Mutating a minibinder against a tail assembly chaperone

Target, a tail assembly chaperone: MSEEAPEQPIESEPEPVVEPEPETPVVEPNPVTEPAPEPPPAVEPPAAMQDYNKEFWDDERLLYFWRDAGQDGAVYSRPYNEEELAGIAKRQALDGLRVQAEAAIPYLDERIDASLTYLANPTPTAEQTATQIKVLADLAAYSAGTLKRVIVVLGELTGRPV

Starting binder: GVSFDTKEKLYDYVEKVYEAVKEAKSKPFTKEDMKKSVKIQKEANAVLKEGLDALKEFKEKAAKKKAKKNGKKGKKGLSDDDIEYLEKKLEQ

A model of the two together, with the target as the first chain:
Amino acid sequence: MSEEAPEQPIESEPEPVVEPEPETPVVEPNPVTEPAPEPPPAVEPPAAMQDYNKEFWDDERLLYFWRDAGQDGAVYSRPYNEEELAGIAKRQALDGLRVQAEAAIPYLDERIDASLTYLANPTPTAEQTATQIKVLADLAAYSAGTLKRVIVVLGELTGRPV
Amino acid sequence: GVSFDTKEKLYDYVEKVYEAVKEAKSKPFTKEDMKKSVKIQKEANAVLKEGLDALKEFKEKAAKKKAKKNGKKGKKGLSDDDIEYLEKKLEQ
Repeated sequence: MSEEAPEQPIESEPEPVVEPEPETPVVEPNPVTEPAPEPPPAVEPPAAMQDYNKEFWDDERLLYFWRDAGQDGAVYSRPYNEEELAGIAKRQALDGLRVQAEAAIPYLDERIDASLTYLANPTPTAEQTATQIKVLADLAAYSAGTLKRVIVVLGELTGRPV
Repeated sequence: GVSFDTKEKLYDYVEKVYEAVKEAKSKPFTKEDMKKSVKIQKEANAVLKEGLDALKEFKEKAAKKKAKKNGKKGKKGLSDDDIEYLEKKLEQ
């Protein structure tokens, strides 16, 4: 039972729209009465943002802050954009996989050590041998899953699929 | 560092570990078979630790560079350092 979720190439409209050739403006200039968009209101700087910082990325609140280079030093903010949010989500997912792989290490080490102890026994019982075969199979499956988690993390960083 | 070599080792050991699973389920295991399987597992675990150490170093350096970027006075280029560092580690 494989549900294929292929990358769907989104059929993009060709980027070039009929761009109107820049017409020489009529004798009169474009109206300048259109009000400039109002800047967002200044905000309280985050506690960690020092007075000398030009900018500050707050990954906890998903807000980007910047300081006006002018005389008043006002601080403004915007939410993270789609690329920044995707970067955060990717980093969080990769860190979760890394944490899971790290958590597996003591388990894998214990089972390897127990297996070495079994191998050092010159007279194992048939029951001990049968149990050890199952332990090795389960250990190999768990090890392969853990290796795959690390491979996924590396693959995401290099752009190579798993 | 040497991320390409580390990735190659990881893929190689995934394959070796899967073969050990198949052998463990398909025939009576001799003690020699078990020794080979344990050796492969121990080597795979060492490669796993190498990969995790490299990722931990990257995470620590990225956090340090972000702290410098958030604390830096008007200078540019530090945000690109995190990406460049990771790419360099993965290319080696």

All structures and binding outcomes here come from computation, and none has been measured.

The first candidate carries K59E. The binder's Lys59, in helix 2, forms a salt bridge with target Asp95 but lies near the like-charged Arg98. Following the mutation, the complex is predicted to be about equally stable, so the starting design remains the running best. The binder resettles, with Glu59 bridging to Arg98 and now sitting near Asp95. One attraction and one repulsion have apparently been traded for another such pair.

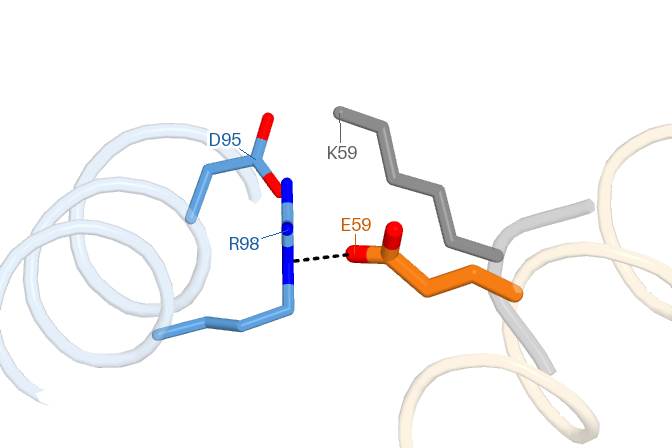
K59E beside target Asp95 and Arg98, with the old side chain gray, the new one orange and target residues blue. In every panel, a dashed line is a polar contact in that particular model; the description keeps to bonds found in a majority of the models.

Next come K42E, L52A and K66E, all in helix 2. Lys42 rests on target Ile112, Leu52 nestles among target Ala101, Glu102, Ile105 and Val150, and Lys66 has no lasting partner. After these mutations, the binder is expected to lose affinity relative to the running best. In the altered pose, Glu42 still meets Ile112, but Ala52 only grazes Glu102 and Ile105, Glu66 approaches the target's acidic Asp59, and binder Lys7 loses its hydrogen bond to target Thr158. Lost packing and charge repulsion are both plausible causes.

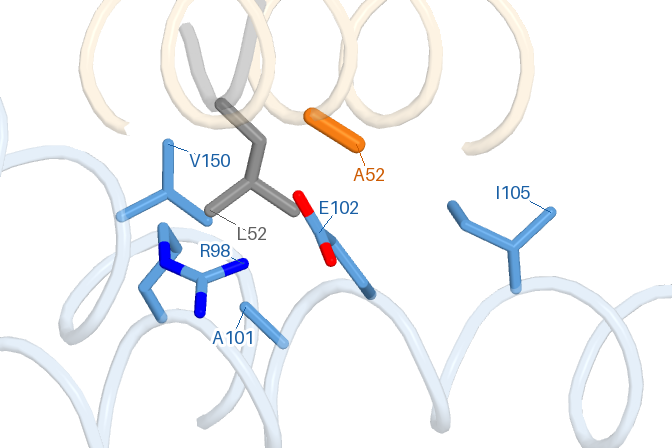
L52A among target Arg98, Ala101, Glu102, Ile105 and Val150.

L52Y alone puts an aromatic ring in place of that same leucine, between the target's Ile105 and Val150. The calculations indicate that it strongly disfavors complex formation. No reliable pose emerges, so there are no new contacts to inspect. The site may suit a medium-sized aliphatic side chain, leaving no room for tyrosine's rigid ring and hydroxyl.

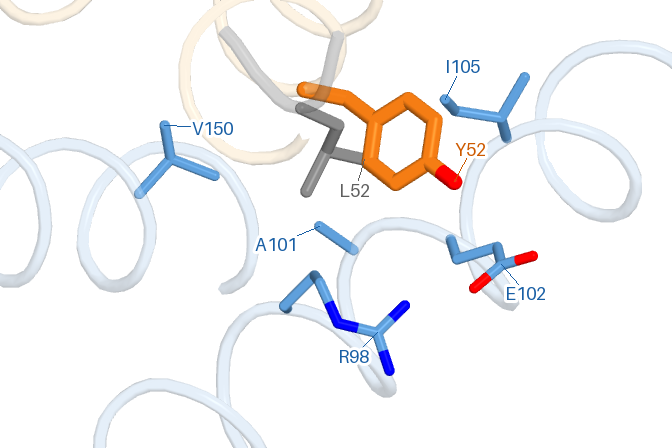
L52Y with target Arg98, Ala101, Glu102, Ile105 and Val150.

K66N removes the charge from Lys66, which has no regular hold on the target. This binder is predicted to stick about as well as the running best. The pose moves, but Asn66 finds no partner either, suggesting that the position contributes little.

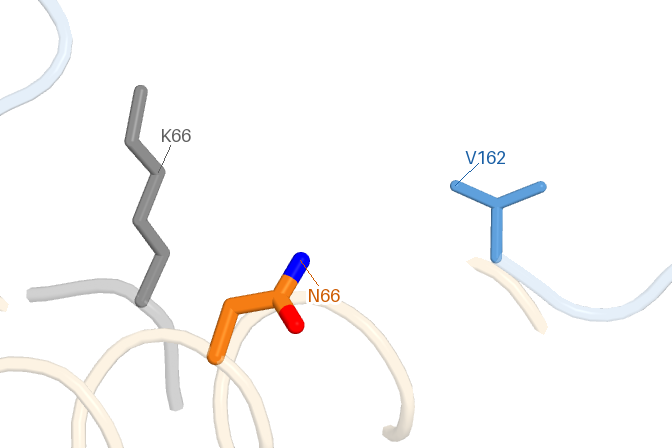
K66N near target Val162, with the old binder overlaid on the new pose.

F29M lies in the loop between helices 1 and 2, where the phenylalanine leans on target Ile133 and Leu136. Following this mutation, the modelled complex is more stable, and the candidate becomes the running best. Met29 keeps Leu136 and gives up Ile133, so the contacts alone do not explain the gain. Perhaps a flexible hydrophobic chain fits the loop more comfortably than a ring.

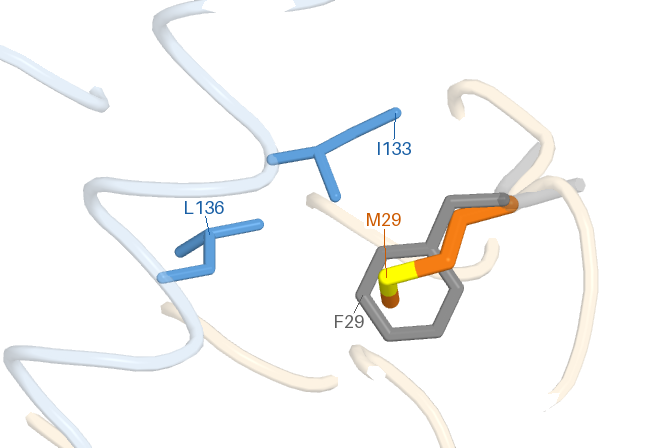
F29M beside target Ile133 and Leu136.

I83S swaps a hydrophobic residue in helix 3, one with no consistent target contact, for a small polar one. The binder is expected to show parity in affinity with the running best, which stays in place. Ser83 is also clear of the target, which probably accounts for the indifference.

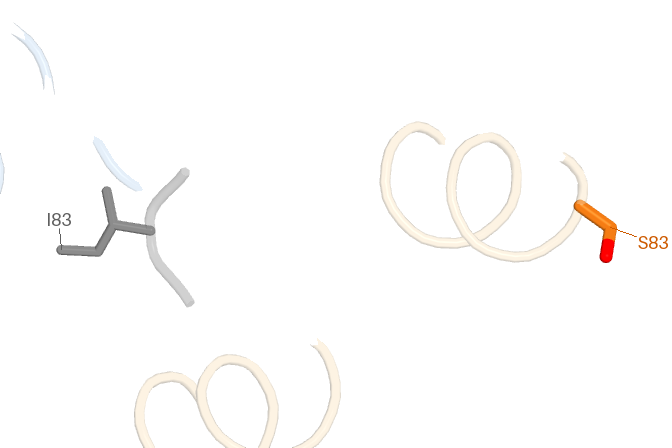
I83S, with the old binder overlaid on the new pose and no target residue near enough to draw.

Another candidate combines F4N, K31H and L48F. Phe4, in helix 1, brushes target Arg160. In helix 2, Lys31 lies against target Leu119 and hydrogen-bonds to the backbone of Leu119 and Asn121, while Leu48 sits among target Ile105, Thr146, Leu147 and Val150. By calculation, the combination disfavors complex formation. Asn4 is disengaged, His31 touches Leu119 without the hydrogen bonds, and Phe48 reaches target Leu108 and Ser143 but leaves Val150. Binder Val14 and Tyr18 also lose interactions with target Lys148. The missing bonds or the bulkier ring could be responsible, but neither is tested alone.

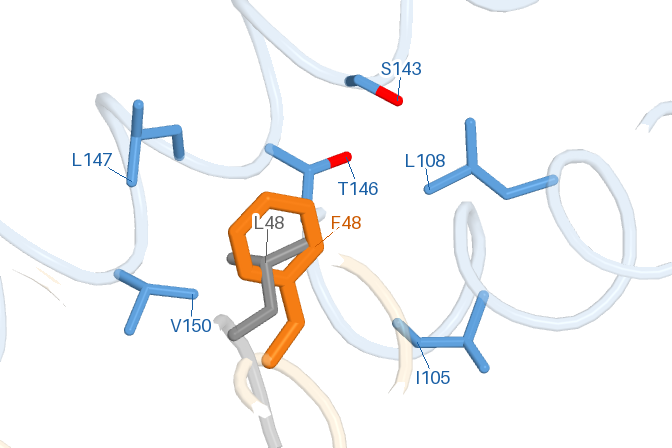
L48F among target Ile105, Leu108, Ser143, Thr146, Leu147 and Val150.

M29F, L48V and K76G arrive together. Met29 touches target Leu136, Leu48 spans the patch from target Ile105 to Val150, and Lys76 is an unengaged loop residue. The binder bearing them is predicted to stick worse than the running best. Phe29 still meets Leu136 and Gly76 remains free, but the shorter Val48 holds only Thr146 and Leu147. Underfilling that patch may hurt, although undoing the helpful F29M could itself explain the loss.

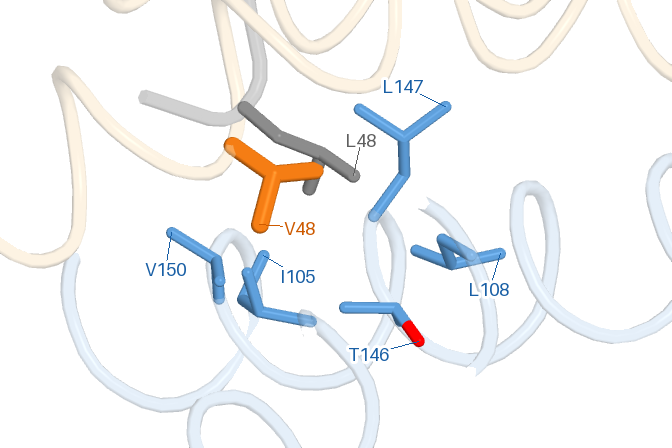
L48V with target Ile105, Leu108, Thr146, Leu147 and Val150.

The next set is L10K, K31Y and E91S. Leu10, in helix 1, lies against target Val150 and Ile151, Lys31 bonds to the target backbone at Leu119 and Asn121, and Glu91 in helix 3 has no stable partner. Following these mutations, the complex is predicted to be far less stable, and it cannot be modelled with confidence. Lys10 would bring a charge onto a hydrophobic surface, and tyrosine, like histidine, may not reproduce the bonds of Lys31. The blame cannot be apportioned.

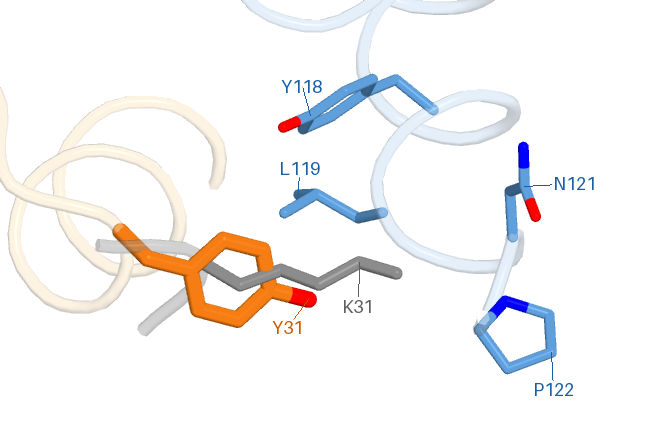
K31Y beside target Tyr118, Leu119, Asn121 and Pro122.

E84D shortens an acidic side chain in helix 3 that does not engage the target. Afterwards, the computed affinity is on a par with the running best. Asp84 remains unengaged, and a new contact between binder Leu78 and target Tyr52 brings no evident benefit.

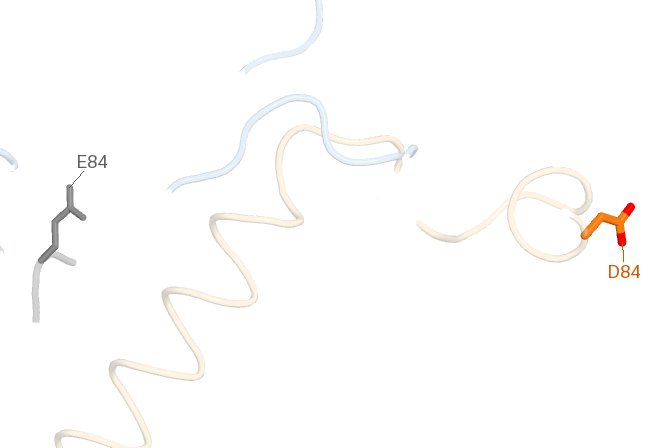
E84D, with the old binder overlaid on the new pose and no target residue within drawing range.

G71H adds a side chain in the loop after helix 2, where the glycine just skims target Asn53. The calculations indicate that this is neutral toward complex formation. His71 forms no persistent contact, so the ring seems to have nothing to work with.

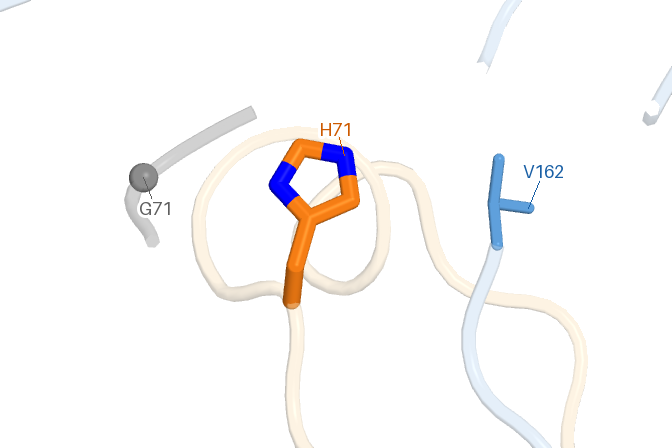
G71H near target Val162, with the old binder overlaid on the new pose.

Q41L alters helix 2, where Gln41 lies against target Ile112, Leu139 and Ala140 and hydrogen-bonds to target Ser143. This binder is predicted to stick as well as the running best, and the mutation is not kept. Leu41 retains Leu139 and Ala140, while binder Ser37 picks up target Leu136. The hydrogen bond appears dispensable here, perhaps because a similarly sized hydrophobic chain compensates.

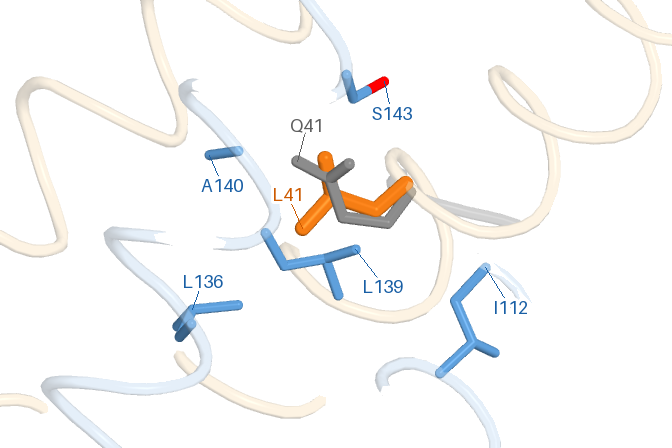
Q41L among target Ile112, Leu136, Leu139, Ala140 and Ser143.

L90M concerns a helix 3 leucine that touched target Leu157 and Thr158 in the starting design but has no steady contact in the running best. Following the mutation, the modelled complex is equally stable. Met90 is no more engaged, suggesting that this end of the binder matters little to the interface.

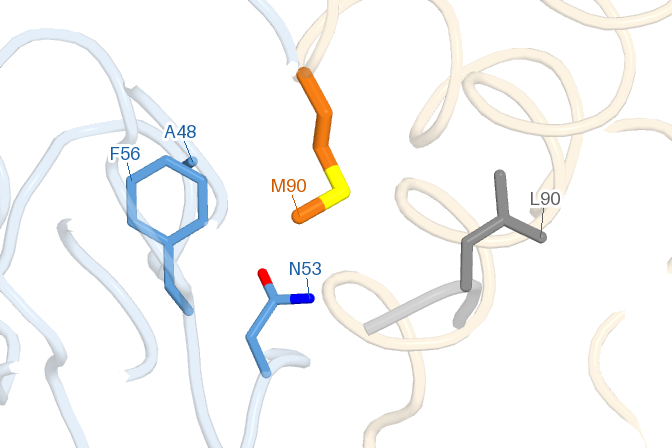
L90M near target Ala48, Asn53 and Phe56, with the old binder overlaid on the new pose.

V21I, Q41E and N45L are tried together. Val21 in helix 1 touches target Ala140, Gln41 bonds to target Ser143 beside Ile112 and Leu139, and Asn45 in helix 2 lies on target Leu108 and Ile112 while hydrogen-bonding to Asp109. After these mutations, the binder shows a predicted gain in affinity, and all three pass into the new running best. Ile21 stays on Ala140, and Glu41 preserves the Ser143 bond. Leu45 gives up its hydrogen bond but extends its packing to target Ile105, and the repositioned binder brings Phe58 against target Thr158. Leucine plausibly suits this largely hydrophobic stretch better than asparagine, but the credit belongs to the set.

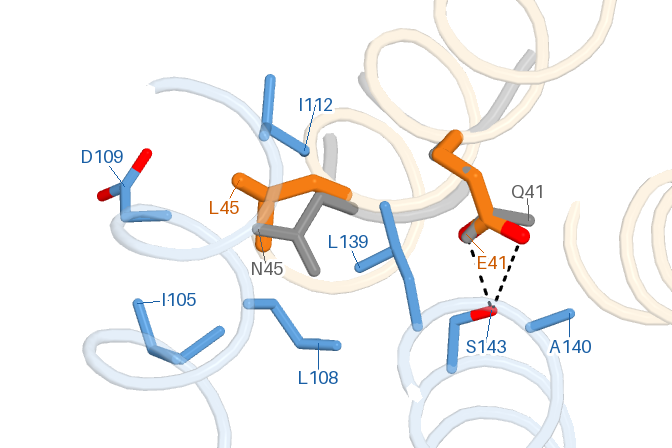
Q41E and N45L with target Ile105, Leu108, Asp109, Ile112, Leu139, Ala140 and Ser143.

K69R keeps the positive charge at the end of helix 2, where Lys69 has no regular partner. The calculations find it neutral toward complex formation, and the running best stands. Arg69 does settle against target Trp57, as guanidinium groups often do with aromatic rings, but this peripheral contact seems to add little.

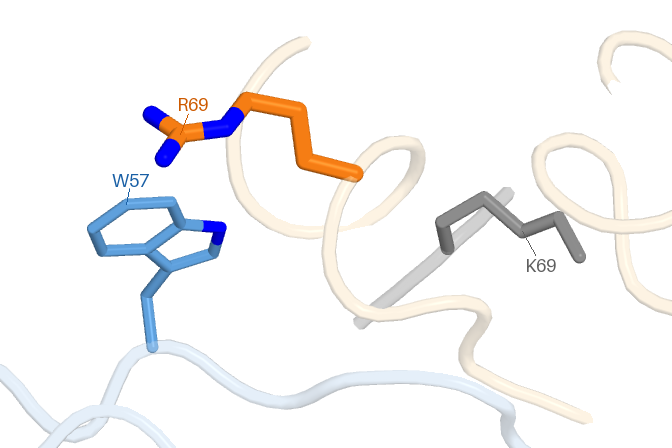
K69R beside target Trp57.

Y11K replaces a helix 1 tyrosine that rests on target Ile151. The binder bearing it is predicted to stick better and takes over as the running best. Lys11 still meets Ile151, presumably through its aliphatic stem. Binder Lys7 now joins it there, and Glu41 gains a hydrogen bond to the backbone of target Ala140, though binder Tyr18 and Val38 lose contact with target Lys148 and Ser115, respectively. Removing the ring may let the helices seat more favorably.

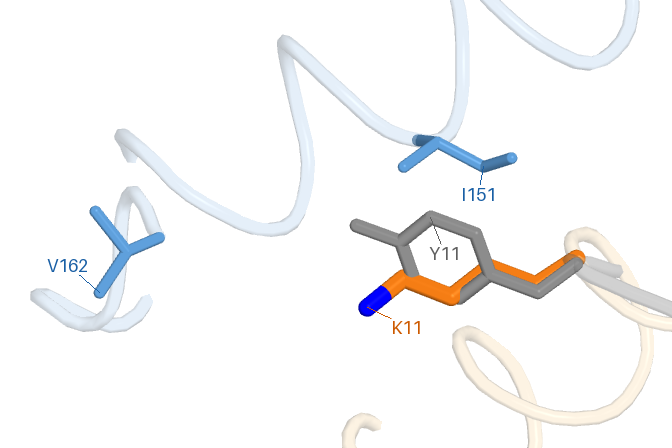
Y11K beside target Ile151 and Val162.

K66H revisits Lys66, which now lightly brushes target Trp57 and Asp59. Following the mutation, the complex is predicted to be equally stable, and Lys66 stays. His66 makes the same glancing contacts, consistent with the tolerance seen for asparagine.

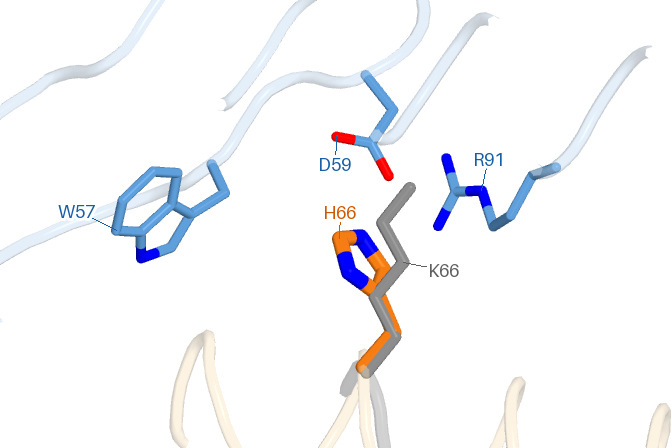
K66H near target Trp57, Asp59 and Arg91.

E41G removes a side chain that lies against target Ile112 and Leu139 and hydrogen-bonds to Ser143 and the Ala140 backbone. After this mutation, the binder is expected to show a large loss in affinity, and no trustworthy pose is found. Since glutamine, leucine and glutamate all served in earlier designs, the likely problem is an empty space, compounded by glycine's tendency to weaken a helix.

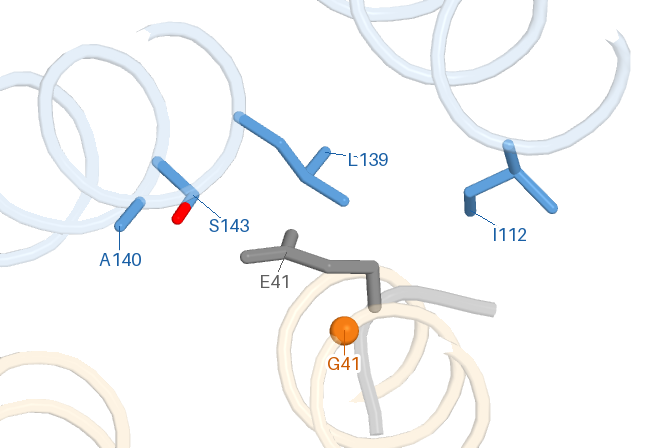
E41G with target Ile112, Leu139, Ala140 and Ser143.

The best design overall is therefore the Y11K candidate, which also carries V21I, F29M, Q41E and N45L. It is predicted to bind far better than the starting design, with a confidently modelled interface.

Its sequence: GVSFDTKEKLKDYVEKVYEAIKEAKSKPMTKEDMKKSVKIEKEALAVLKEGLDALKEFKEKAAKKKAKKNGKKGKKGLSDDDIEYLEKKLEQ

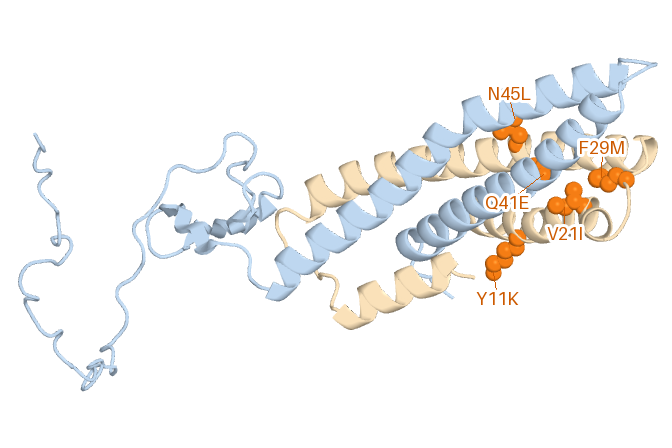
The whole final complex, with the target pale blue, the binder pale orange and side chains that differ from the start as orange spheres.

For this target, the predictions favor a mostly aliphatic face on helices 1 and 2. In helix 2, binder Leu45, Leu48 and Leu52 cover the surface around target Ile105, with Met34 and Val38 continuing toward target Leu136 and Leu119. Position 41 needs a substantial side chain, and glutamate there combines packing with hydrogen bonds to the target. Lys31 seems worth keeping for its bonds to the target backbone. In helix 1, Leu10, Val14 and Ile21 meet target Ile151, Leu147 and Ala140, and the flexible Lys11 and nearby loop residue Met29 are preferred to the aromatics they replace.

The clearest things to avoid are tyrosine at binder position 52 and glycine at 41. Resizing Leu48, shrinking Leu52, charging position 10 and replacing Lys31 are also suspect, though each was tested only alongside other mutations. Single mutations near the end of helix 2, in the following loop and in helix 3 make little predicted difference.